Mutating a minibinder against a bacterial thioesterase family protein

The target, a thioesterase family protein from Pseudomonadota: MSEQRPVPAPRSIFNLFYDLSTRWADNDMYGHVNNVVFYAYFDTVVNRYLIEEGGMRPGVDPVVGYVVSSSANYFASIAHPAEIVCGLRVVRLGAKSCTWEIGVFLENDEESRVTGRFTHAFVDTTTGASAEIPEPLRRVLQKLT

The starting binder, 63 residues long: SRWRLILENGRYEGTMKDGFALFKNIDDTPYSQSAVAIPAKDMEDAAKKVKEYFEDAEIEEIN

Predicted complex (target, then binder):
Amino acid sequence: MSEQRPVPAPRSIFNLFYDLSTRWADNDMYGHVNNVVFYAYFDTVVNRYLIEEGGMRPGVDPVVGYVVSSSANYFASIAHPAEIVCGLRVVRLGAKSCTWEIGVFLENDEESRVTGRFTHAFVDTTTGASAEIPEPLRRVLQKLT
Amino acid sequence: SRWRLILENGRYEGTMKDGFALFKNIDDTPYSQSAVAIPAKDMEDAAKKVKEYFEDAEIEEIN
């Protein structure tokens, strides 16, 4: 069992960044981005990478990555209006699964305010069976390791 | 039966529900949230998939 507490991720460990703008609706009534909204940011940026760089075609490709594990650590709040930057990296790349790490930063932050991890497991949607990561996706995931 | 899953970020306890093995992280705090959900026929199938998806995972039936 690990004894270490989670700590913010340094901005410098990420290989790629996507800009996002918050929305009025992202804030809860207490004036900060609701924790559940960060999961939407994570999902948005990992799939953006797979689509734009990997050629993934949602609803068309027969082999799909499902999120089988998710986690987030919340170190500091963010409030709309904000321009945020999401850093992406791949912390593990297996034959049939991969694990992303996402760091959420404001423009000038050097440490993440929120850090998330998603594990995608790939499944053939026509059979329901586990499947190997499609080659085009593997190639672009390797670039973020 | 109950099932325990150990990942790097904590200990999880899980059961089958609606075609998924659902594991709740018992080590979560108010400042962390974690979940594992594996599409599977039963927990034995889920355990096999967990070993496939998570290189260093430990999973076992308890009680």
């Amino acid at each position: 069992m690990s004894e270490q507490r989670p700590v913010p991720a340094p901005r410098s460990i990420f290989n790629l960044f996507y800009d996002l703008s918050t929305r009025w609706a992202d804030n809860d009534m207490y004036g900060h981005v609701n924790n559940v909204v960060f999961y939407a940011y994570f999902d948005t940026v990992v799939n953006r990478y797979l689509i734009e760089e990997g050629g993934m075609r949602p609803g068309v490709d027969p082999v799909v990555g499902y999120v089988v594990s998710s986690s987030a650590n919340y170190f500091a709040s963010i409030a709309h209006p904000a321009e945020i930057v999401c850093g992406l990296r791949v912390v593990r790349l297996g034959a049939k699964s991969c694990t992303w790490e996402i760091g959420v930063f404001l423009e000038n932050d050097e440490e993440s305010r929120v850090t998330g991890r998603f594990t995608h497991a790939f499944v053939d949607t026509t059979t329901g069976a586990s499947a190997e990561i499609p080659e085009p996706l593997r190639r672009v995931l390797q670039k973020l390791t | 039966s109950r099932w325990r899953l150990i990942l790097e970020n904590g200990r999880y306890e899980g059961t089958m529900k609606d075609g998924f093995a659902l594991f709740k992280n018992i080590d979560d705090t108010p400042y962390s949230q974690s979940a594992v959900a594996i599409p599977a026929k039963d927990m034995e199938d889920a355990a096999k998939k967990v070993k496939e998806y998570f290189e260093d995972a430990e999973i076992e039936e308890i009680n």

In the starting model, the binder's fourth strand paired with a target strand, making backbone hydrogen bonds to V68, S70 and A72. Nearby, the end of the binder's helix and the following loop lay against the target's R92, K96, S97, T119, A121 and S130. Nothing was measured in the laboratory: all structures and outcomes came from computational prediction. Each trial was compared with the parent, the best design up to that point.

Trial 1 combined Q33D, K49V and E52D. The binder's Q33, on the pairing strand, hydrogen-bonded to the target's Y39, A72 and Y74 and rested against Y74. In the helix, K49 grazed the target's S130 and E52 formed a salt bridge with its K96. The modelled interaction got weaker. D52 kept the bridge and V49 made no steady contact, while the shorter D33 no longer reached Y74. That loss may have mattered, but the three effects could not be separated.

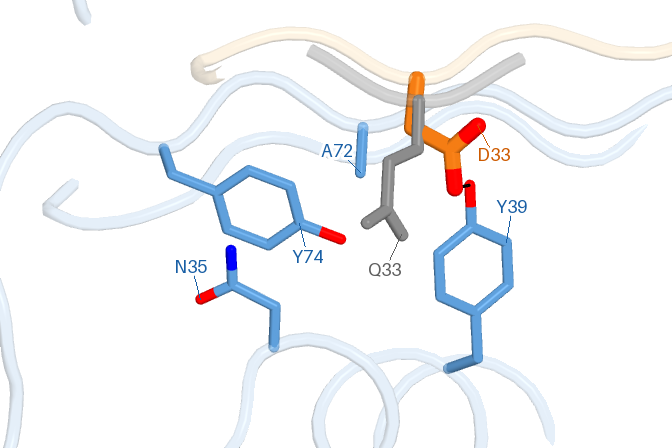
Q33D beside target N35, Y39, A72 and Y74, with the old side chain gray, the new one orange and target residues blue. Dashes in these pictures mark polar contacts in a single prediction; some don't hold up in repeat predictions, and the text doesn't count them.

Trial 2 tested Q33F alone, replacing the glutamine that met the target's Y39 and Y74. The modelled interface deteriorated sharply, and no reliable complex emerged. A rigid ring unable to hydrogen-bond was probably a poor fit beside these tyrosines.

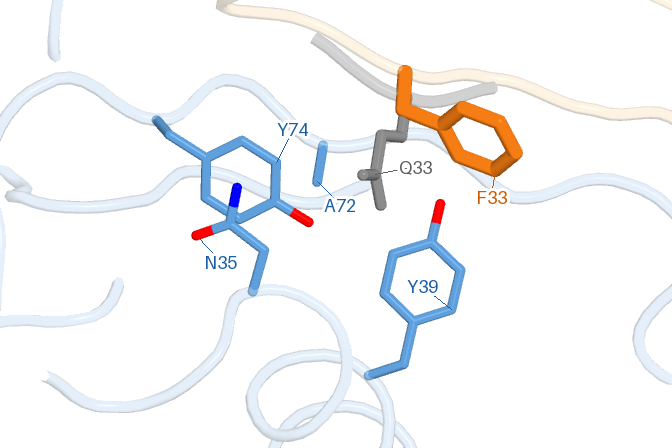
Q33F with target N35, Y39, A72 and Y74.

Trial 3 made A35H in the pairing strand, where alanine bonded through its backbone to the target's S70. Predicted affinity was essentially unchanged, and the parent stayed. H35 kept that bond and added a backbone bond to the target's S69, while the binder's Q33 lost some contact with both tyrosines. Gains and losses may have cancelled.

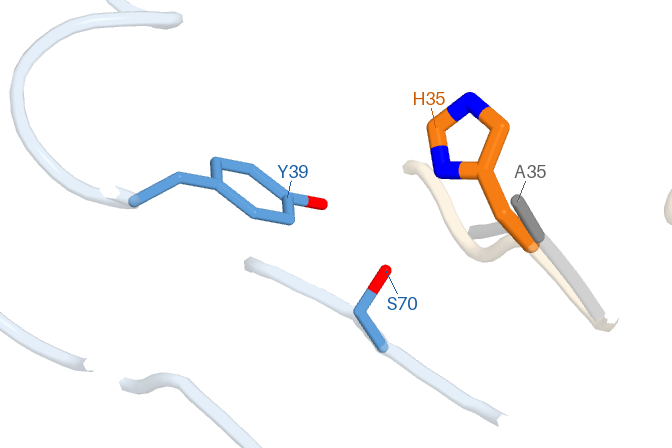
A35H with target Y39 and S70.

Trial 4 replaced the same alanine through A35K. Computed binding held level, so this mutation was also left behind. K35 preserved the bond to the target's S70, suggesting that this position worked mainly through its backbone.

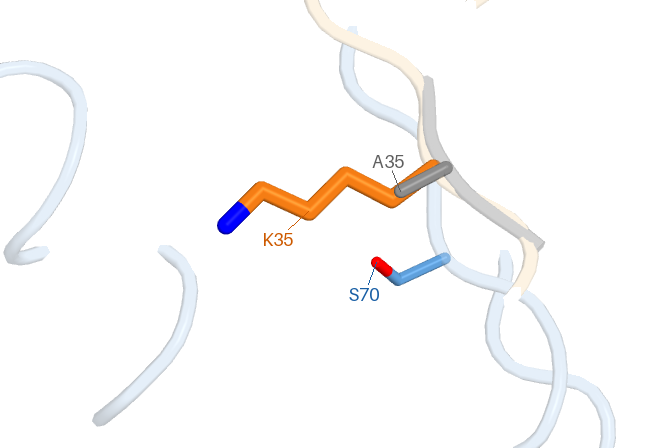
A35K with target S70.

In trial 5, E52Q removed the charge that paired with the target's K96. The modelled interaction was about as strong as before, and the parent was retained. Q52 only brushed the target's K96, S97 and S130, so the salt bridge seemed dispensable when a similar polar residue took its place.

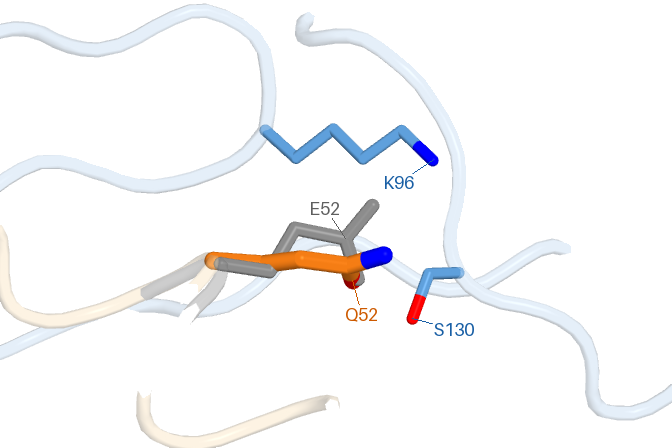
E52Q with target K96 and S130.

Trial 6 made Y53W at the end of the helix. The tyrosine lay against the target's S97 and A121, hydrogen-bonded to S130, and bonded through its backbone to R92 and S97. The mutation was predicted to improve binding, and this design became the parent. W53 kept those contacts and also packed against the target's V68, K96 and V123, although the binder's I38 eased away from V68. The larger indole probably covered this partly hydrophobic patch better while still offering a hydrogen bond donor.

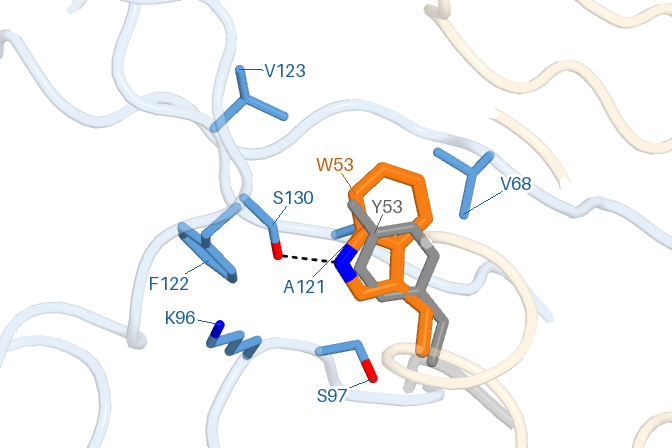
Y53W among target V68, K96, S97, A121, V123 and S130.

Trial 7 combined N9Q, S34Y and P39Y. The binder's N9, in a loop, grazed the target's S71; on the pairing strand, S34 packed against S71 and P39 lightly touched V68. Predicted affinity was far lower, with no dependable binding arrangement. Two bulky rings might have obstructed strand pairing, but no single mutation could be blamed.

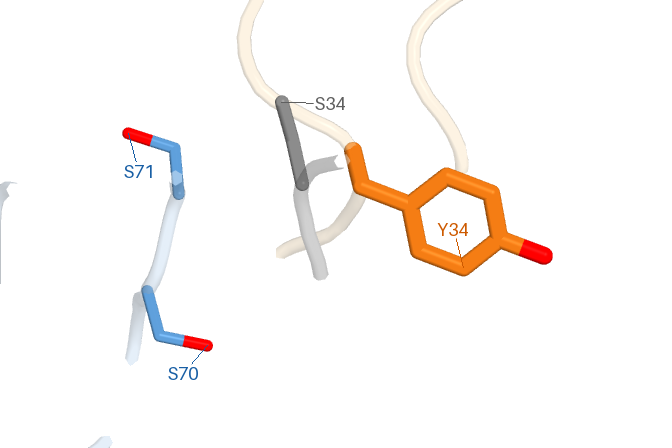
S34Y with target S70 and S71.

Trial 8 isolated P39Y, replacing the proline near the target's V68. Computed binding went down, though less than with the triple mutation. The new tyrosine found no steady contact, and proline's restraint on the backbone may have been missed.

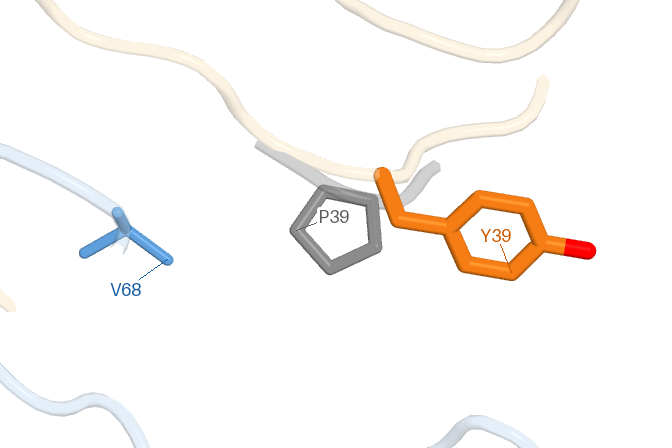
P39Y with target V68.

Trial 9 shortened the adjacent strand residue with I38A. In this parent, the isoleucine made only glancing contact with the target's V68. The modelled interaction became much weaker. A38 had no stable contact, but so small a loss hardly explained the result. Isoleucine may have supported the binder's own core and held the strand in place.

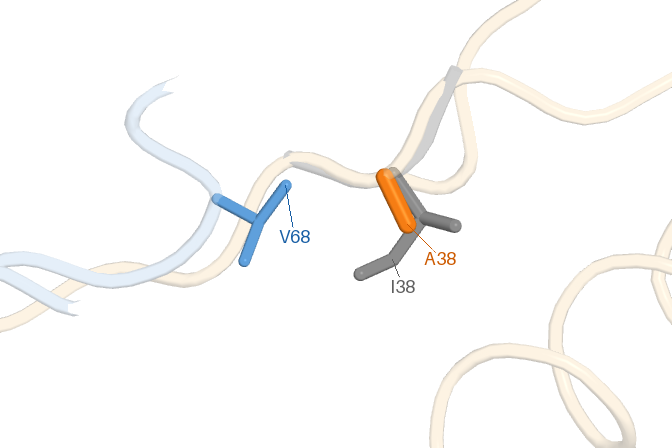
I38A with target V68.

Trial 10 brought together S32G, Q33S and W53F. The binder's S32 skimmed target residues A72 to Y74, Q33 met Y39, A72 and Y74, and W53 covered the patch around A121. The combination was predicted to impair binding. G32 touched as lightly as serine had, and S33 still hydrogen-bonded but no longer packed against Y74. F53 lost the packing with V68 and V123 and the bond to S130. Smaller side chains plausibly covered too little surface, though their individual costs were unresolved.

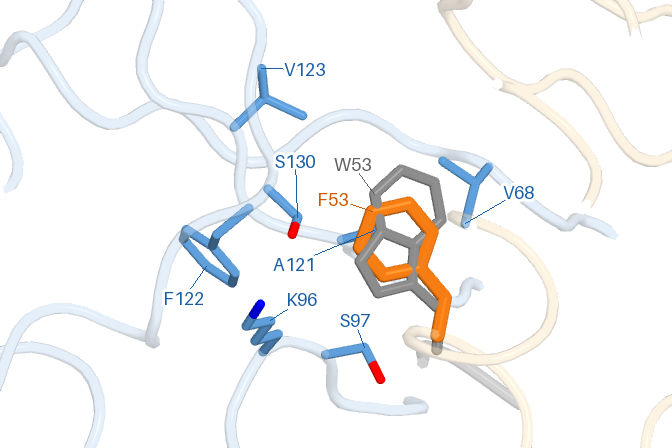
W53F among target V68, K96, S97, A121, V123 and S130.

Trial 11 made F54Q just after the helix, where phenylalanine rested on the target's V68, S69 and T119. Predicted affinity was lower. Q54 made no lasting contact, and the binder's E52 and W53 each lost an interaction. The ring probably both covered the target's sheet and steadied its own neighbours.

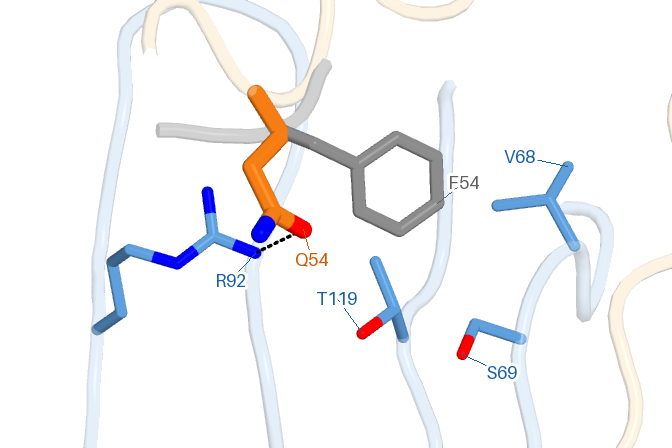
F54Q with target V68, S69, R92 and T119.

Trial 12 introduced T15R on the binder's second strand, where threonine had no steady contact with the target. The modelled interface improved, and R15 joined W53 in the parent. Arginine made no steady contact either. Elsewhere, the binder's S32 gained a hydrogen bond to the target's N73 and P39 settled against Y66, while Q33 lost its bond to Y39. Any benefit appeared indirect, and its cause was unclear.

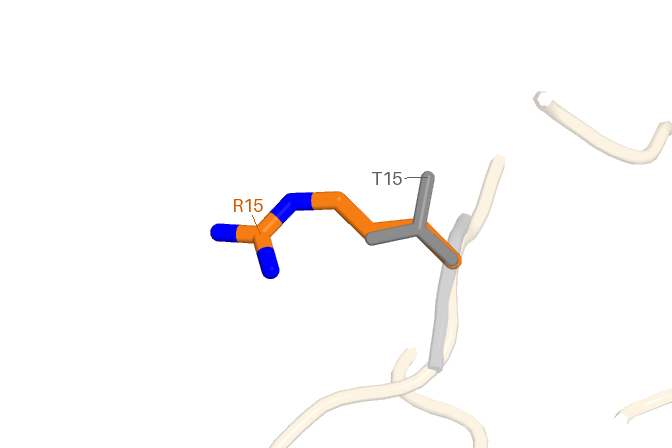
T15R, with no target residue close enough to be drawn.

In trial 13, S34E replaced the serine lying against the target's S71. Computed binding went down steeply. E34 still packed there, but the bond between the binder's S32 and the target's N73 disappeared. A longer, charged side chain may have disturbed the close strand pairing.

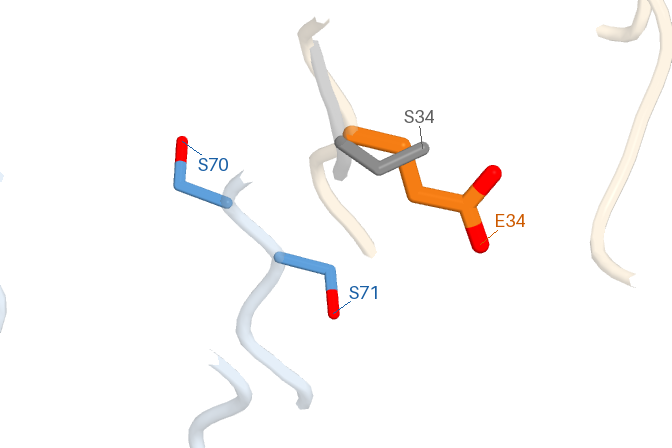
S34E with target S70 and S71.

Trial 14 combined N9L, S32W and W53Y. The binder's N9 lay near the target's S71, S32 bonded to N73, and W53 occupied the patch around A121. The modelled interface deteriorated severely, leaving no credible placement of the binder. Tyrosine at 53 had allowed a complex in the starting design, so the other mutations probably contributed, perhaps through the bulk of W32.

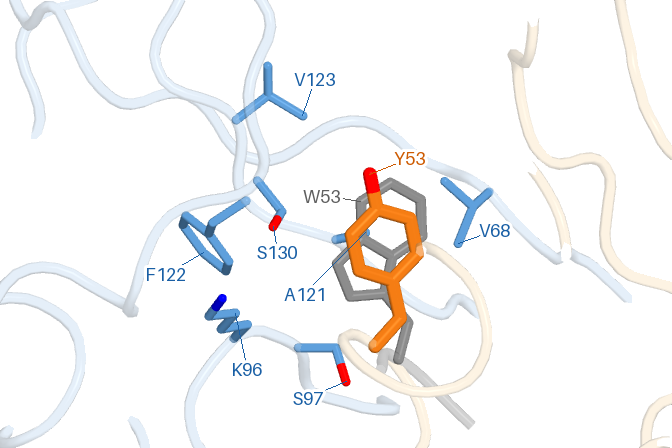
W53Y among target V68, K96, S97, A121, V123 and S130.

Trial 15 tested W53N alone, removing the ring that reached the target's V68, A121 and V123. Predicted affinity was much lower. N53 retained only the backbone bond to R92, and the binder's K49 and E52 lost their links to the target's G128 and K96. A small polar residue evidently could not replace the broad packing that anchored the helix.

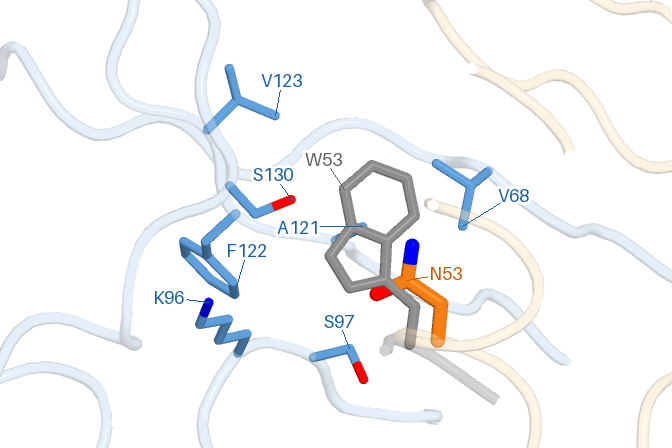
W53N among target V68, K96, S97, A121, V123 and S130.

Trial 16 combined D28N, A35H and D45E. The binder's D28, in a loop, and D45, in the helix, had no steady target contacts, while A35 paired with the target's S70. The modelled interaction got stronger, and all three mutations were carried forward. N28 and E45 remained without steady contacts. H35 again added a backbone bond to the target's S69, though the binder's V36 stopped packing there. Since A35H alone had been neutral in an earlier parent, the gain could not be assigned to it.

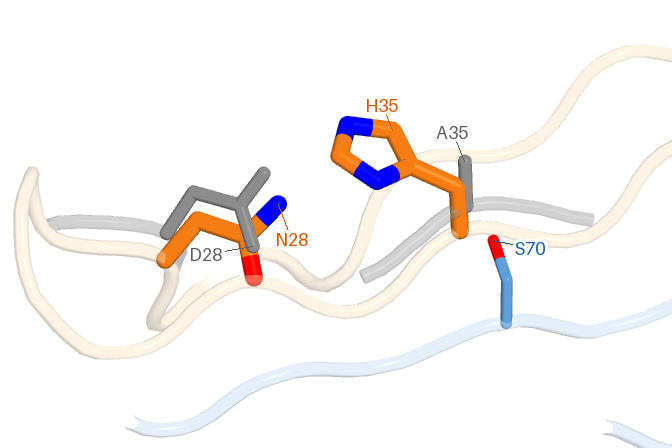
A35H and D28N, with target S70.

Trial 17 made E52V, replacing a glutamate that now bridged to the target's K96 and hydrogen-bonded to S130. Computed binding went down. V52 packed against K96 but made neither polar interaction. Because glutamine had been tolerated, the cost may have come from losing a long polar side chain, or from valine's poor fit in a helix, more than from losing the charge.

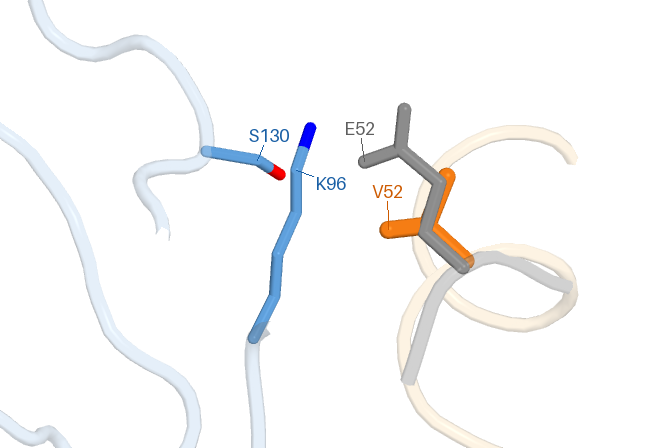
E52V with target K96 and S130.

The best design came from trial 16 and carried T15R, D28N, A35H, D45E and Y53W. Its interface was modelled with confidence, and its predicted binding was far stronger than that of the starting binder.

Its sequence: SRWRLILENGRYEGRMKDGFALFKNIDNTPYSQSHVAIPAKDMEEAAKKVKEWFEDAEIEEIN

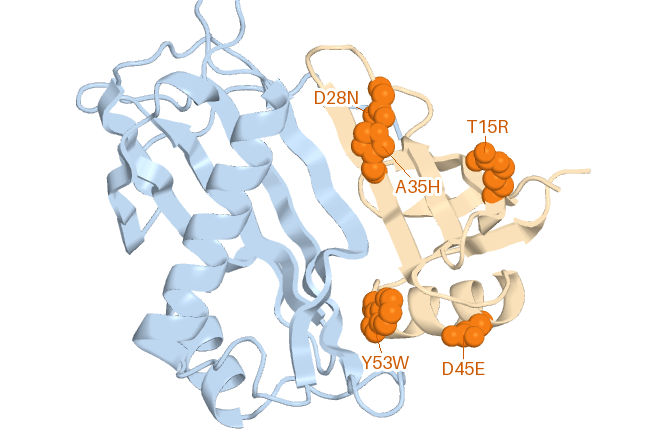
The final complex, with the target pale blue, the binder pale orange and the side chains that differ from the start as orange spheres.

For this target, the predictions favored a binder strand paired along target residues V68 to Y74, with an aromatic anchor beside it. Tryptophan served best at binder position 53, spanning the target's V68, A121 and V123 and bonding to S130, with phenylalanine at 54 covering V68, S69 and T119. A long polar residue, glutamate or glutamine, suited position 52 near the target's K96.

Along the binder's strand, the models favored keeping serine at 32 and 34, glutamine at 33, isoleucine at 38 and proline at 39, while position 35 accepted alanine, lysine or histidine. They argued against phenylalanine at 33, glutamate at 34, alanine at 38, tyrosine at 39, valine at 52, and polar replacements for the rings at 53 and 54.